Residue replacements in a minibinder for a Cecidomyiini odorant-binding protein

The target is general odorant-binding protein 72-like, from Cecidomyiini.

Target sequence: MLTKYHSLIYFIVITYHFYRTNAAMTMKQLEQSLAMFRKTCSEKNNIDPALVDGLHRGEWPDDNKDLKCFALCIAQTSGTLTKKNELSEQKVKKQILTQLPVNLRELALGALEACKDIQKGYKDPCDRMYYSTKCLYDYSPDNFLYP

Starting minibinder: SKKEKFKKFVKKAKKAFKGVKNQEEYEEFADTTLQTYVDLFMDGEEDEDIFKALVELMREFKQEFQARMAQ

Co-folded model of the target and the binder:
Amino acid sequence: MLTKYHSLIYFIVITYHFYRTNAAMTMKQLEQSLAMFRKTCSEKNNIDPALVDGLHRGEWPDDNKDLKCFALCIAQTSGTLTKKNELSEQKVKKQILTQLPVNLRELALGALEACKDIQKGYKDPCDRMYYSTKCLYDYSPDNFLYP
Amino acid sequence: SKKEKFKKFVKKAKKAFKGVKNQEEYEEFADTTLQTYVDLFMDGEEDEDIFKALVELMREFKQEFQARMAQ
């Protein structure tokens, strides 16, 4: 029990530190960071993992507030928001240019350009991030990179 | 000016690219080059034309690297 708790804390610190060093991640490091974000935000929002899995299959219900707020939690945790909980194009662009694996950057920049204004259609921060994320899925479903 | 600053950045990046010999060195070069761009050009308001020029520059490096490896 104590060993598991130490390993989890150490893993969280390592992924958080790596994110802040502005070095490009390997695919394995990216997958590890996404798994940590998923765990953190699933616990915070009491979200059924099957609902998150469904996002990757194109299952985007319009009436699940917890799932929408899961999307806000992911955006908050990944450091992509302004202090007003609005998507920051500049922060997302910086992350794409400096942290995302090099081979994914062109697709990610295209997705950002296509989807950056979706949030302007919504007042609720959970809706803003949920439908902005859905836009990323719709942009390239086979390449949807998400927790 | 931002344009002269970008010309100097491009000149340095092209010089560093000449020594790139393999995939690992290319990935390190690309990462370093993009980090330098962020540090120089994204500390304040971003110039969209300069960003588009960066994207094209990196595309040219990738194409040239692929040609280099095919020899």
């Amino acid at each position: 029990m104590l060993t598991k708790y130490h390993s989890l804390i150490y893993f969280i610190v390592i992924t958080y530190h790596f994110y802040r060093t502005n070095a490009a991640m390997t695919m394995k490091q990216l997958e590890q960071s996404l798994a940590m974000f998923r765990k953190t935000c699933s616990e915070k929002n009491n979200i059924d993992p099957a609902l998150v899995d469904g996002l990757h299959r194109g299952e985007w219900p319009d009436d699940n507030k917890d799932l929408k707020c899961f999307a806000l939690c992911i955006a908050q945790t990944s450091g992509t928001l302004t202090k007003k909980n609005e998507l920051s194009e500049q922060k997302v662009k910086k992350q794409i240019l400096t942290q995302l694996p090099v081979n994914l950057r062109e697709l990610a920049l295209g997705a950002l350009e296509a989807c950056k204004d979706i949030q302007k259609g919504y007042k609720d921060p959970c809706d803003r991030m949920y439908y902005s994320t859905k836009c990323l899925y719709d942009y390239s479903p086979d390449n949807f990179l998400y927790p | 000016s931002k344009k002269e600053k970008f010309k100097k950045f491009v000149k340095k990046a092209k010089k560093a690219f000449k020594g790139v010999k393999n995939q690992e060195e290319y990935e390190e070069f690309a990462d370093t080059t993009l980090q330098t761009y962020v540090d120089l050009f994204m500390d304040g308001e971003e110039d969209e034309d300069i960003f588009k020029a960066l994207v094209e520059l990196m595309r040219e490096f990738k194409q040239e690297f692929q040609a280099r490896m095919a020899q």

Every structure and every effect on binding described here comes from computation rather than experiment.

What happens when the binder's phenylalanine 51, in helix 3, is changed to tyrosine?

Prediction: The replacement is harmless, and the starting design remains the incumbent. Phe51 packs against the target's Lys93 and Leu109, while tyrosine keeps only the Lys93 contact. An aromatic ring beside that lysine's hydrocarbon stem may be enough.

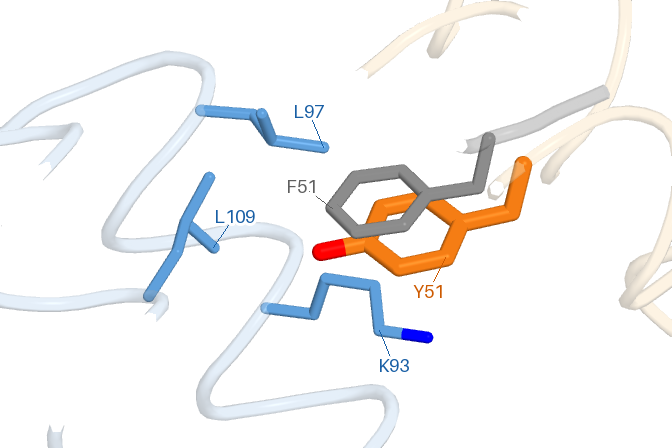
Phenylalanine 51 to tyrosine near Lys93, Leu97 and Leu109, with the old side chain gray, the new one orange and target residues blue. Dashes in these pictures mark polar contacts in a single prediction; the description keeps to bonds found in a majority of the models.

How does the binder fare with alanine 30 to valine, in helix 2?

Prediction: This is helpful, and the design becomes the incumbent. Alanine only grazes the target's Val102, whereas valine packs against it, probably burying more nonpolar surface. The gain comes even though the binder's Glu48 now sits near the like-charged Glu113 of the target.

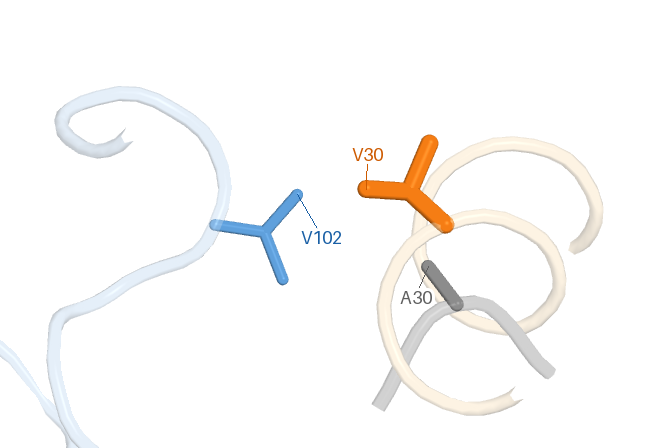
Alanine 30 to valine beside the target's Val102.

What about glutamate 27 to alanine, one turn earlier in that helix?

Prediction: It is harmful, so Glu27 stays. Both side chains make only glancing contact with the target's Val102, so the contacts do not explain the loss.

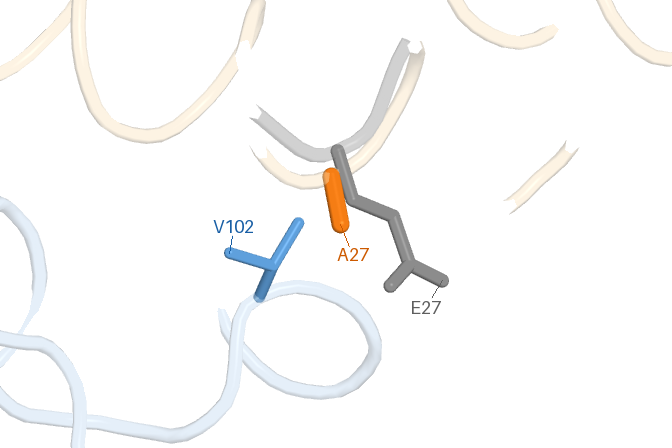
Glutamate 27 to alanine near the target's Val102.

What does glutamate 46 to tyrosine do in the binder's loop between helices 2 and 3?

Prediction: The replacement is very harmful and is dropped. Glu46 packs against the target's Lys93 and forms a salt bridge with it. Tyrosine cannot supply that negative charge, a likely reason for the loss, although this design cannot be placed reliably on the target.

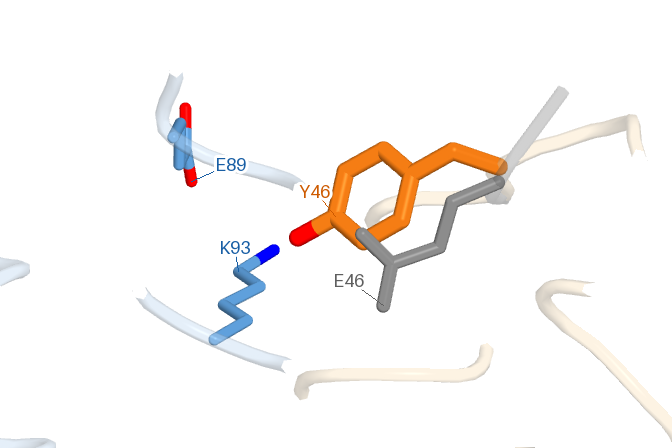
Glutamate 46 to tyrosine, laid onto the earlier design's pose, with the target's Glu89 and Lys93.

How does glutamate 27 to arginine compare with the incumbent?

Prediction: Reversing this binder charge is harmful, and the incumbent stands. Glu27 merely brushes the target's Val102, and the arginine design has no dependable bound structure. Since alanine also does worse, the negative charge may matter, but no contact shows how.

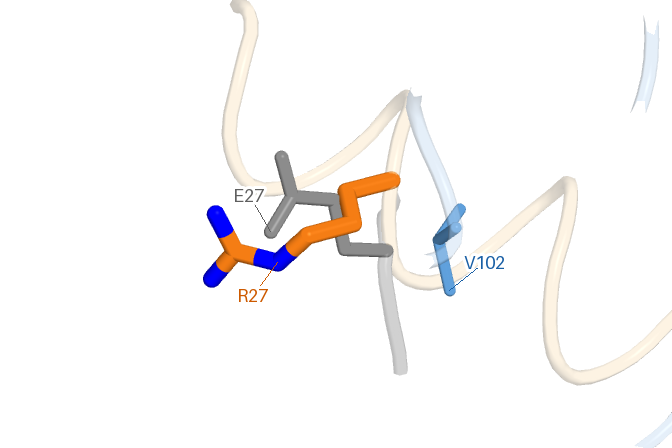
Glutamate 27 to arginine near the target's Val102.

What follows from aspartate 31 to asparagine, in the binder's helix 2?

Prediction: The change is helpful, giving a new incumbent with Val30 and Asn31. Aspartate forms a salt bridge with the target's Arg105, and asparagine makes a hydrogen bond to it instead. A neutral amide may be less costly to shield from water than a charged group. Elsewhere, the binder's Phe51 gains packing on the target's Leu97, and its Glu48 is no longer close to the target's Glu89, either of which could contribute.

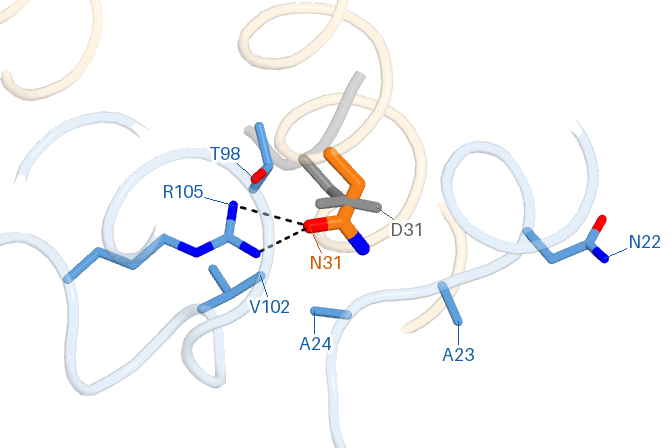
Aspartate 31 to asparagine among the target's Asn22, Ala23, Ala24, Thr98, Val102 and Arg105.

What is the effect of glutamate 56 to alanine, in the binder's helix 3?

Prediction: It is helpful, and Ala56 joins the incumbent. Neither residue has a lasting contact with the target, so the effect is presumably indirect, perhaps through alanine's preference for helices. The binder's Glu48 gains a salt bridge with the target's Lys93 but again approaches the target's Glu89, while the binder's Glu46 stops packing on Lys93. These mixed shifts give no clear explanation.

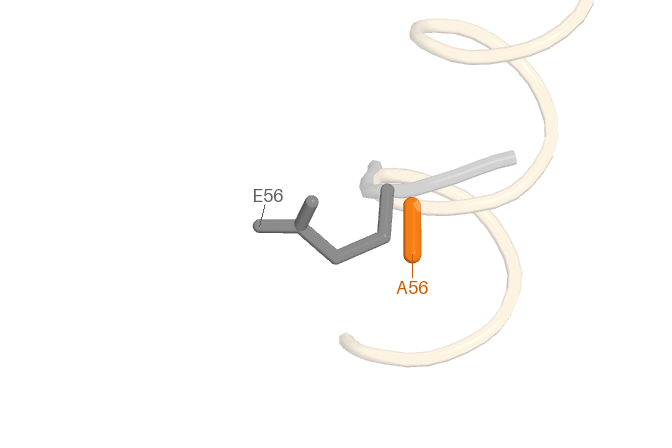
Glutamate 56 to alanine, with no target residue close enough to be drawn.

And arginine 59 to glycine, further along the same helix?

Prediction: This replacement is harmful and is not kept. Arg59 forms a salt bridge with the target's Glu106, which glycine cannot reach. Glycine also tends to loosen helices, and both effects may count. Renewed packing of the binder's Glu46 on the target's Lys93 does not make up the difference.

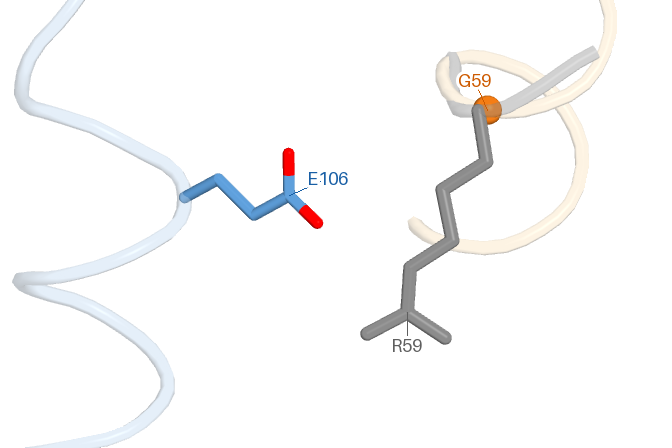
Arginine 59 to glycine opposite the target's Glu106.

How does the design respond to glutamate 48 to lysine, early in the binder's helix 3?

Prediction: The reversal is harmless, leaving the incumbent in place. Glu48 pairs with the target's Lys93 but also lies near its Glu89 and Glu113. Lysine makes no steady contact, so attraction and repulsion disappear together and may cancel. The binder's Glu27 also loses packing on the target's Val102.

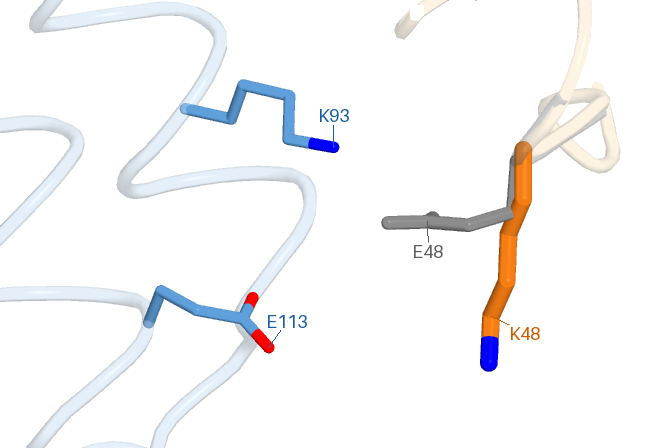
Glutamate 48 to lysine, with the target's Lys93 and Glu113.

What comes of phenylalanine 51 to threonine in the binder?

Prediction: The result is very harmful, and Phe51 is retained. Its ring packs against the target's Lys93 and Leu109, whereas the threonine design's position on the target is uncertain. A small, polar side chain probably cannot cover the surface that phenylalanine or tyrosine does.

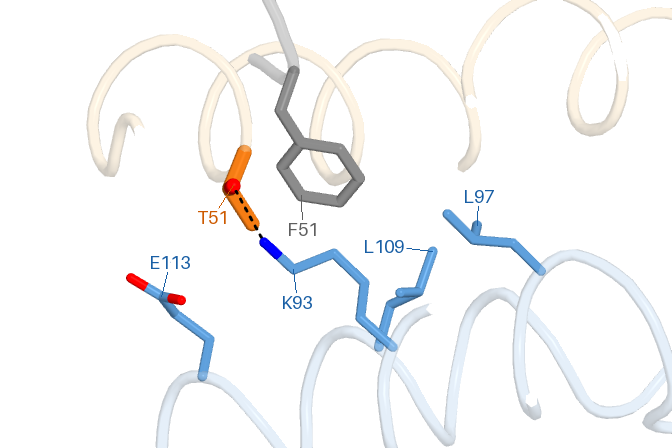
Phenylalanine 51 to threonine, with the target's Lys93, Leu97, Leu109 and Glu113.

What if the binder's leucine 34, in helix 2, is changed to isoleucine?

Prediction: This is very harmful, so the incumbent is unchanged. Leu34 packs on the target's Leu97, and with isoleucine no trustworthy binding arrangement emerges. The two residues are equal in size, which points to shape: isoleucine branches right next to the backbone and may fit poorly here.

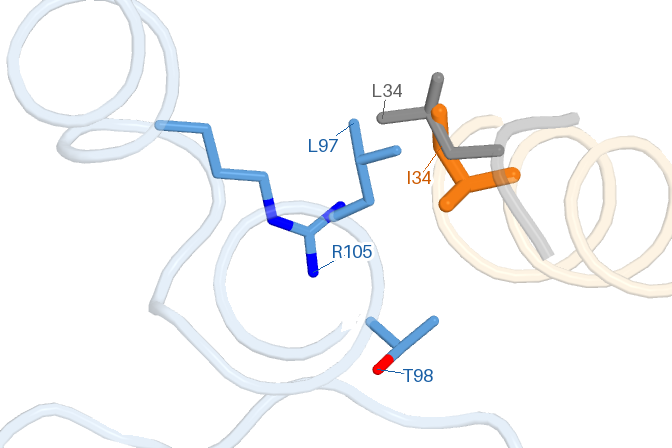
Leucine 34 to isoleucine near the target's Leu97, Thr98 and Arg105.

How does asparagine 31 to glutamate affect the binder?

Prediction: It is very harmful, and Asn31 stays. The hydrogen bond to the target's Arg105 gives way to marginal contact with Ala24, Val102 and Arg105, with no salt bridge despite the opposite charges. The binder's Glu48 also loses its pairing with the target's Lys93 and its closeness to Glu89. Aspartate likewise trails asparagine, suggesting that negative charge suits this spot poorly, and glutamate's extra length may worsen the fit.

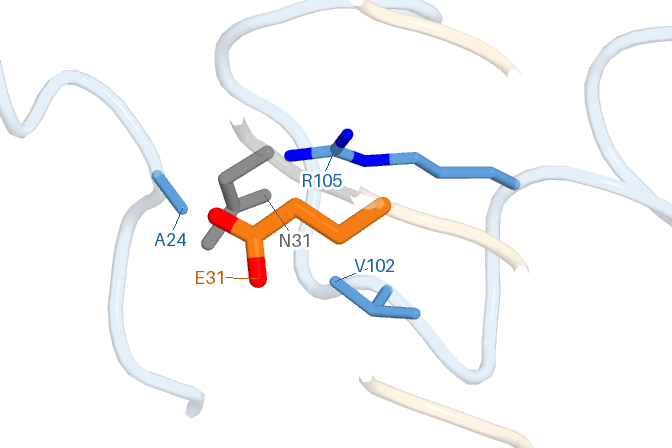
Asparagine 31 to glutamate beside the target's Ala24, Val102 and Arg105.

What does leucine 34 to histidine do for the binder?

Prediction: The replacement is very helpful, and this design takes over as incumbent. Histidine keeps leucine's packing on the target's Leu97 while also packing against Arg105 and hydrogen bonding to it. Its flat, polar ring seems suited to a place where a nonpolar side chain meets a charged one, offering a hydrogen bond that neither leucine nor isoleucine can. The binder's Glu46 also packs on the target's Lys93 again.

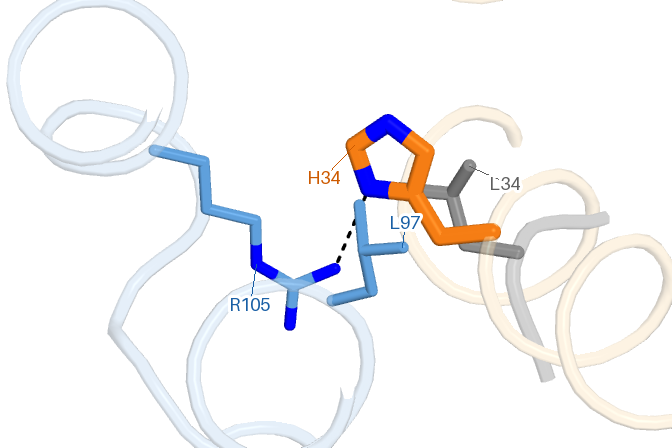
Leucine 34 to histidine, with the target's Leu97 and Arg105.

What about valine 38 to isoleucine, a turn further along the binder's helix 2?

Prediction: The change is harmless but is not adopted. Val38 packs on the target's Lys94, Leu97 and Thr98, and isoleucine keeps Lys94 and Leu97. The binder's Tyr37 also loses its packing on Leu97, and its Met42 loses a backbone hydrogen bond to Lys94. The extra bulk appears to rearrange the contacts at little net cost.

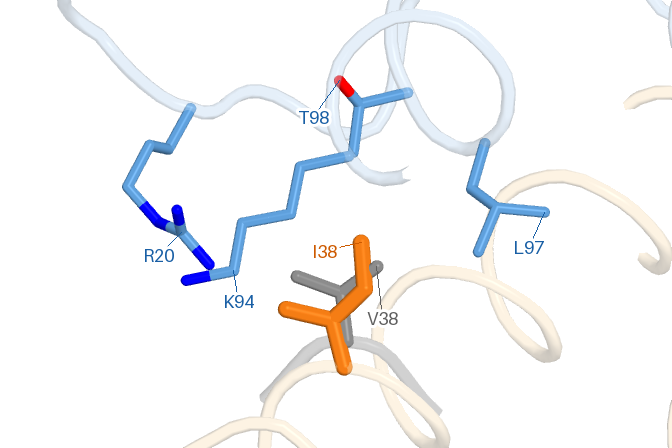
Valine 38 to isoleucine among the target's Arg20, Lys94, Leu97 and Thr98.

How does the binder do with asparagine 31 to serine?

Prediction: This is harmless, and the incumbent keeps Asn31. Serine gives up the hydrogen bond to the target's Arg105 and only skims Ala24, Val102 and Arg105. That bond therefore seems dispensable, at least with the binder's His34 now engaging the arginine. Being compact and uncharged may be what counts at position 31.

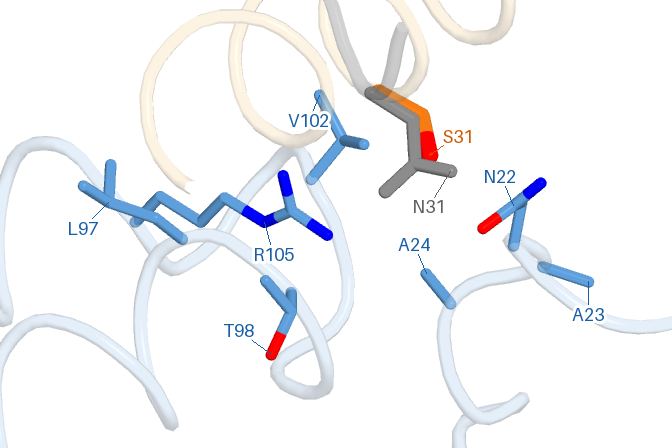
Asparagine 31 to serine among the target's Asn22, Ala23, Ala24, Leu97, Thr98, Val102 and Arg105.

What results from changing the binder's phenylalanine 51 to isoleucine?

Prediction: The replacement is harmful and is set aside. Firm packing on the target's Lys93 and Leu109 dwindles to faint contact with Lys93 and Leu97. The binder's Leu54 gains packing on Leu97, but that does not compensate. Nonpolar character alone seems insufficient without a ring's reach and broad face.

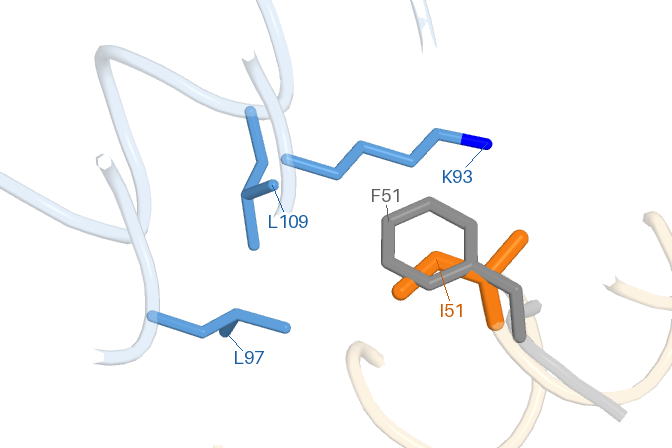
Phenylalanine 51 to isoleucine near the target's Lys93, Leu97 and Leu109.

How does phenylalanine 51 to tyrosine fare in the present incumbent?

Prediction: It is harmless, as it is in the starting design, and Phe51 remains. Tyrosine again holds on to the target's Lys93 and lets go of Leu109. Set beside threonine and isoleucine, this suggests that a ring against Lys93 matters more than touching Leu109.

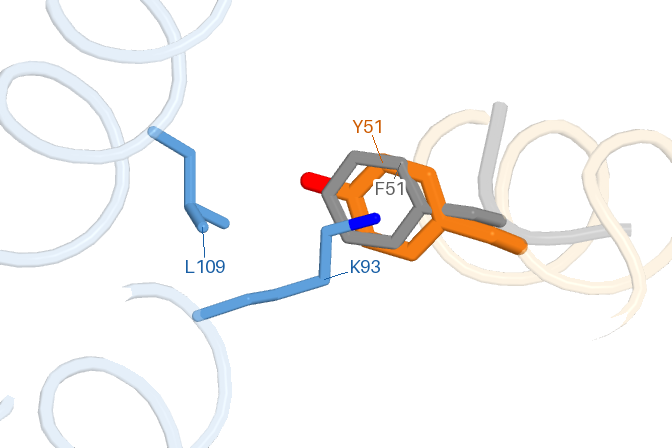
Phenylalanine 51 to tyrosine, with the target's Lys93 and Leu109.

What is the effect of lysine 18 to glutamate, in the binder's helix 1?

Prediction: The swap is harmless, and the incumbent is retained. Neither side chain makes sustained contact with the target, which probably explains why the sign of the charge matters so little.

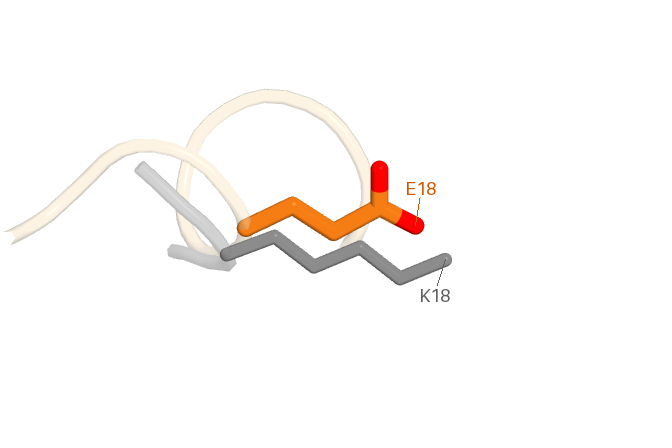
Lysine 18 to glutamate, with no target residue close enough to be drawn.

Which design comes out best overall?

Prediction: The best combines alanine 30 to valine, aspartate 31 to asparagine, leucine 34 to histidine and glutamate 56 to alanine. It is predicted to bind far better than the starting design, and its interface is modelled with confidence.

Final minibinder: SKKEKFKKFVKKAKKAFKGVKNQEEYEEFVNTTHQTYVDLFMDGEEDEDIFKALVALMREFKQEFQARMAQ

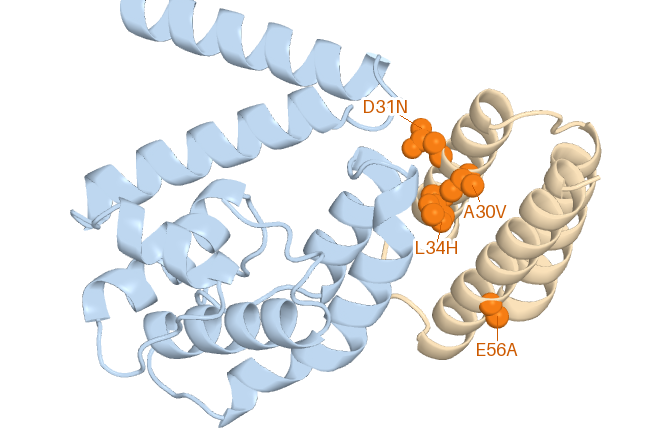
The whole final complex, with the target pale blue, the binder pale orange and the side chains that differ from the start as orange spheres.

What does this target want from a binder?

The predictions favor a helix 2 that covers the target's nonpolar patch and meets its Arg105 with neutral polar groups. That means valine at binder position 30 against Val102, asparagine or serine at 31, and above all histidine at 34, reaching both Leu97 and Arg105. Valine or isoleucine serves at 38, against Lys94 and Leu97. The binder's Gln35 and Tyr37 add packing on Thr98 and Leu97, and its Met42 and Gly44 make backbone hydrogen bonds to Gln90, though none of these is varied.

Around the target's Lys93, the predictions favor glutamate at binder position 46 and an aromatic ring at 51. The target's Glu106 is met by the binder's Arg59 and by its untested Lys62. Glutamate at 27 and alanine at 56 are preferred for reasons the contacts leave unclear, while positions 18 and 48 tolerate charge reversal.

The predictions weigh against acidic side chains at 31, especially glutamate, and against isoleucine at 34, tyrosine at 46, threonine or isoleucine at 51, glycine at 59, and alanine or arginine at 27.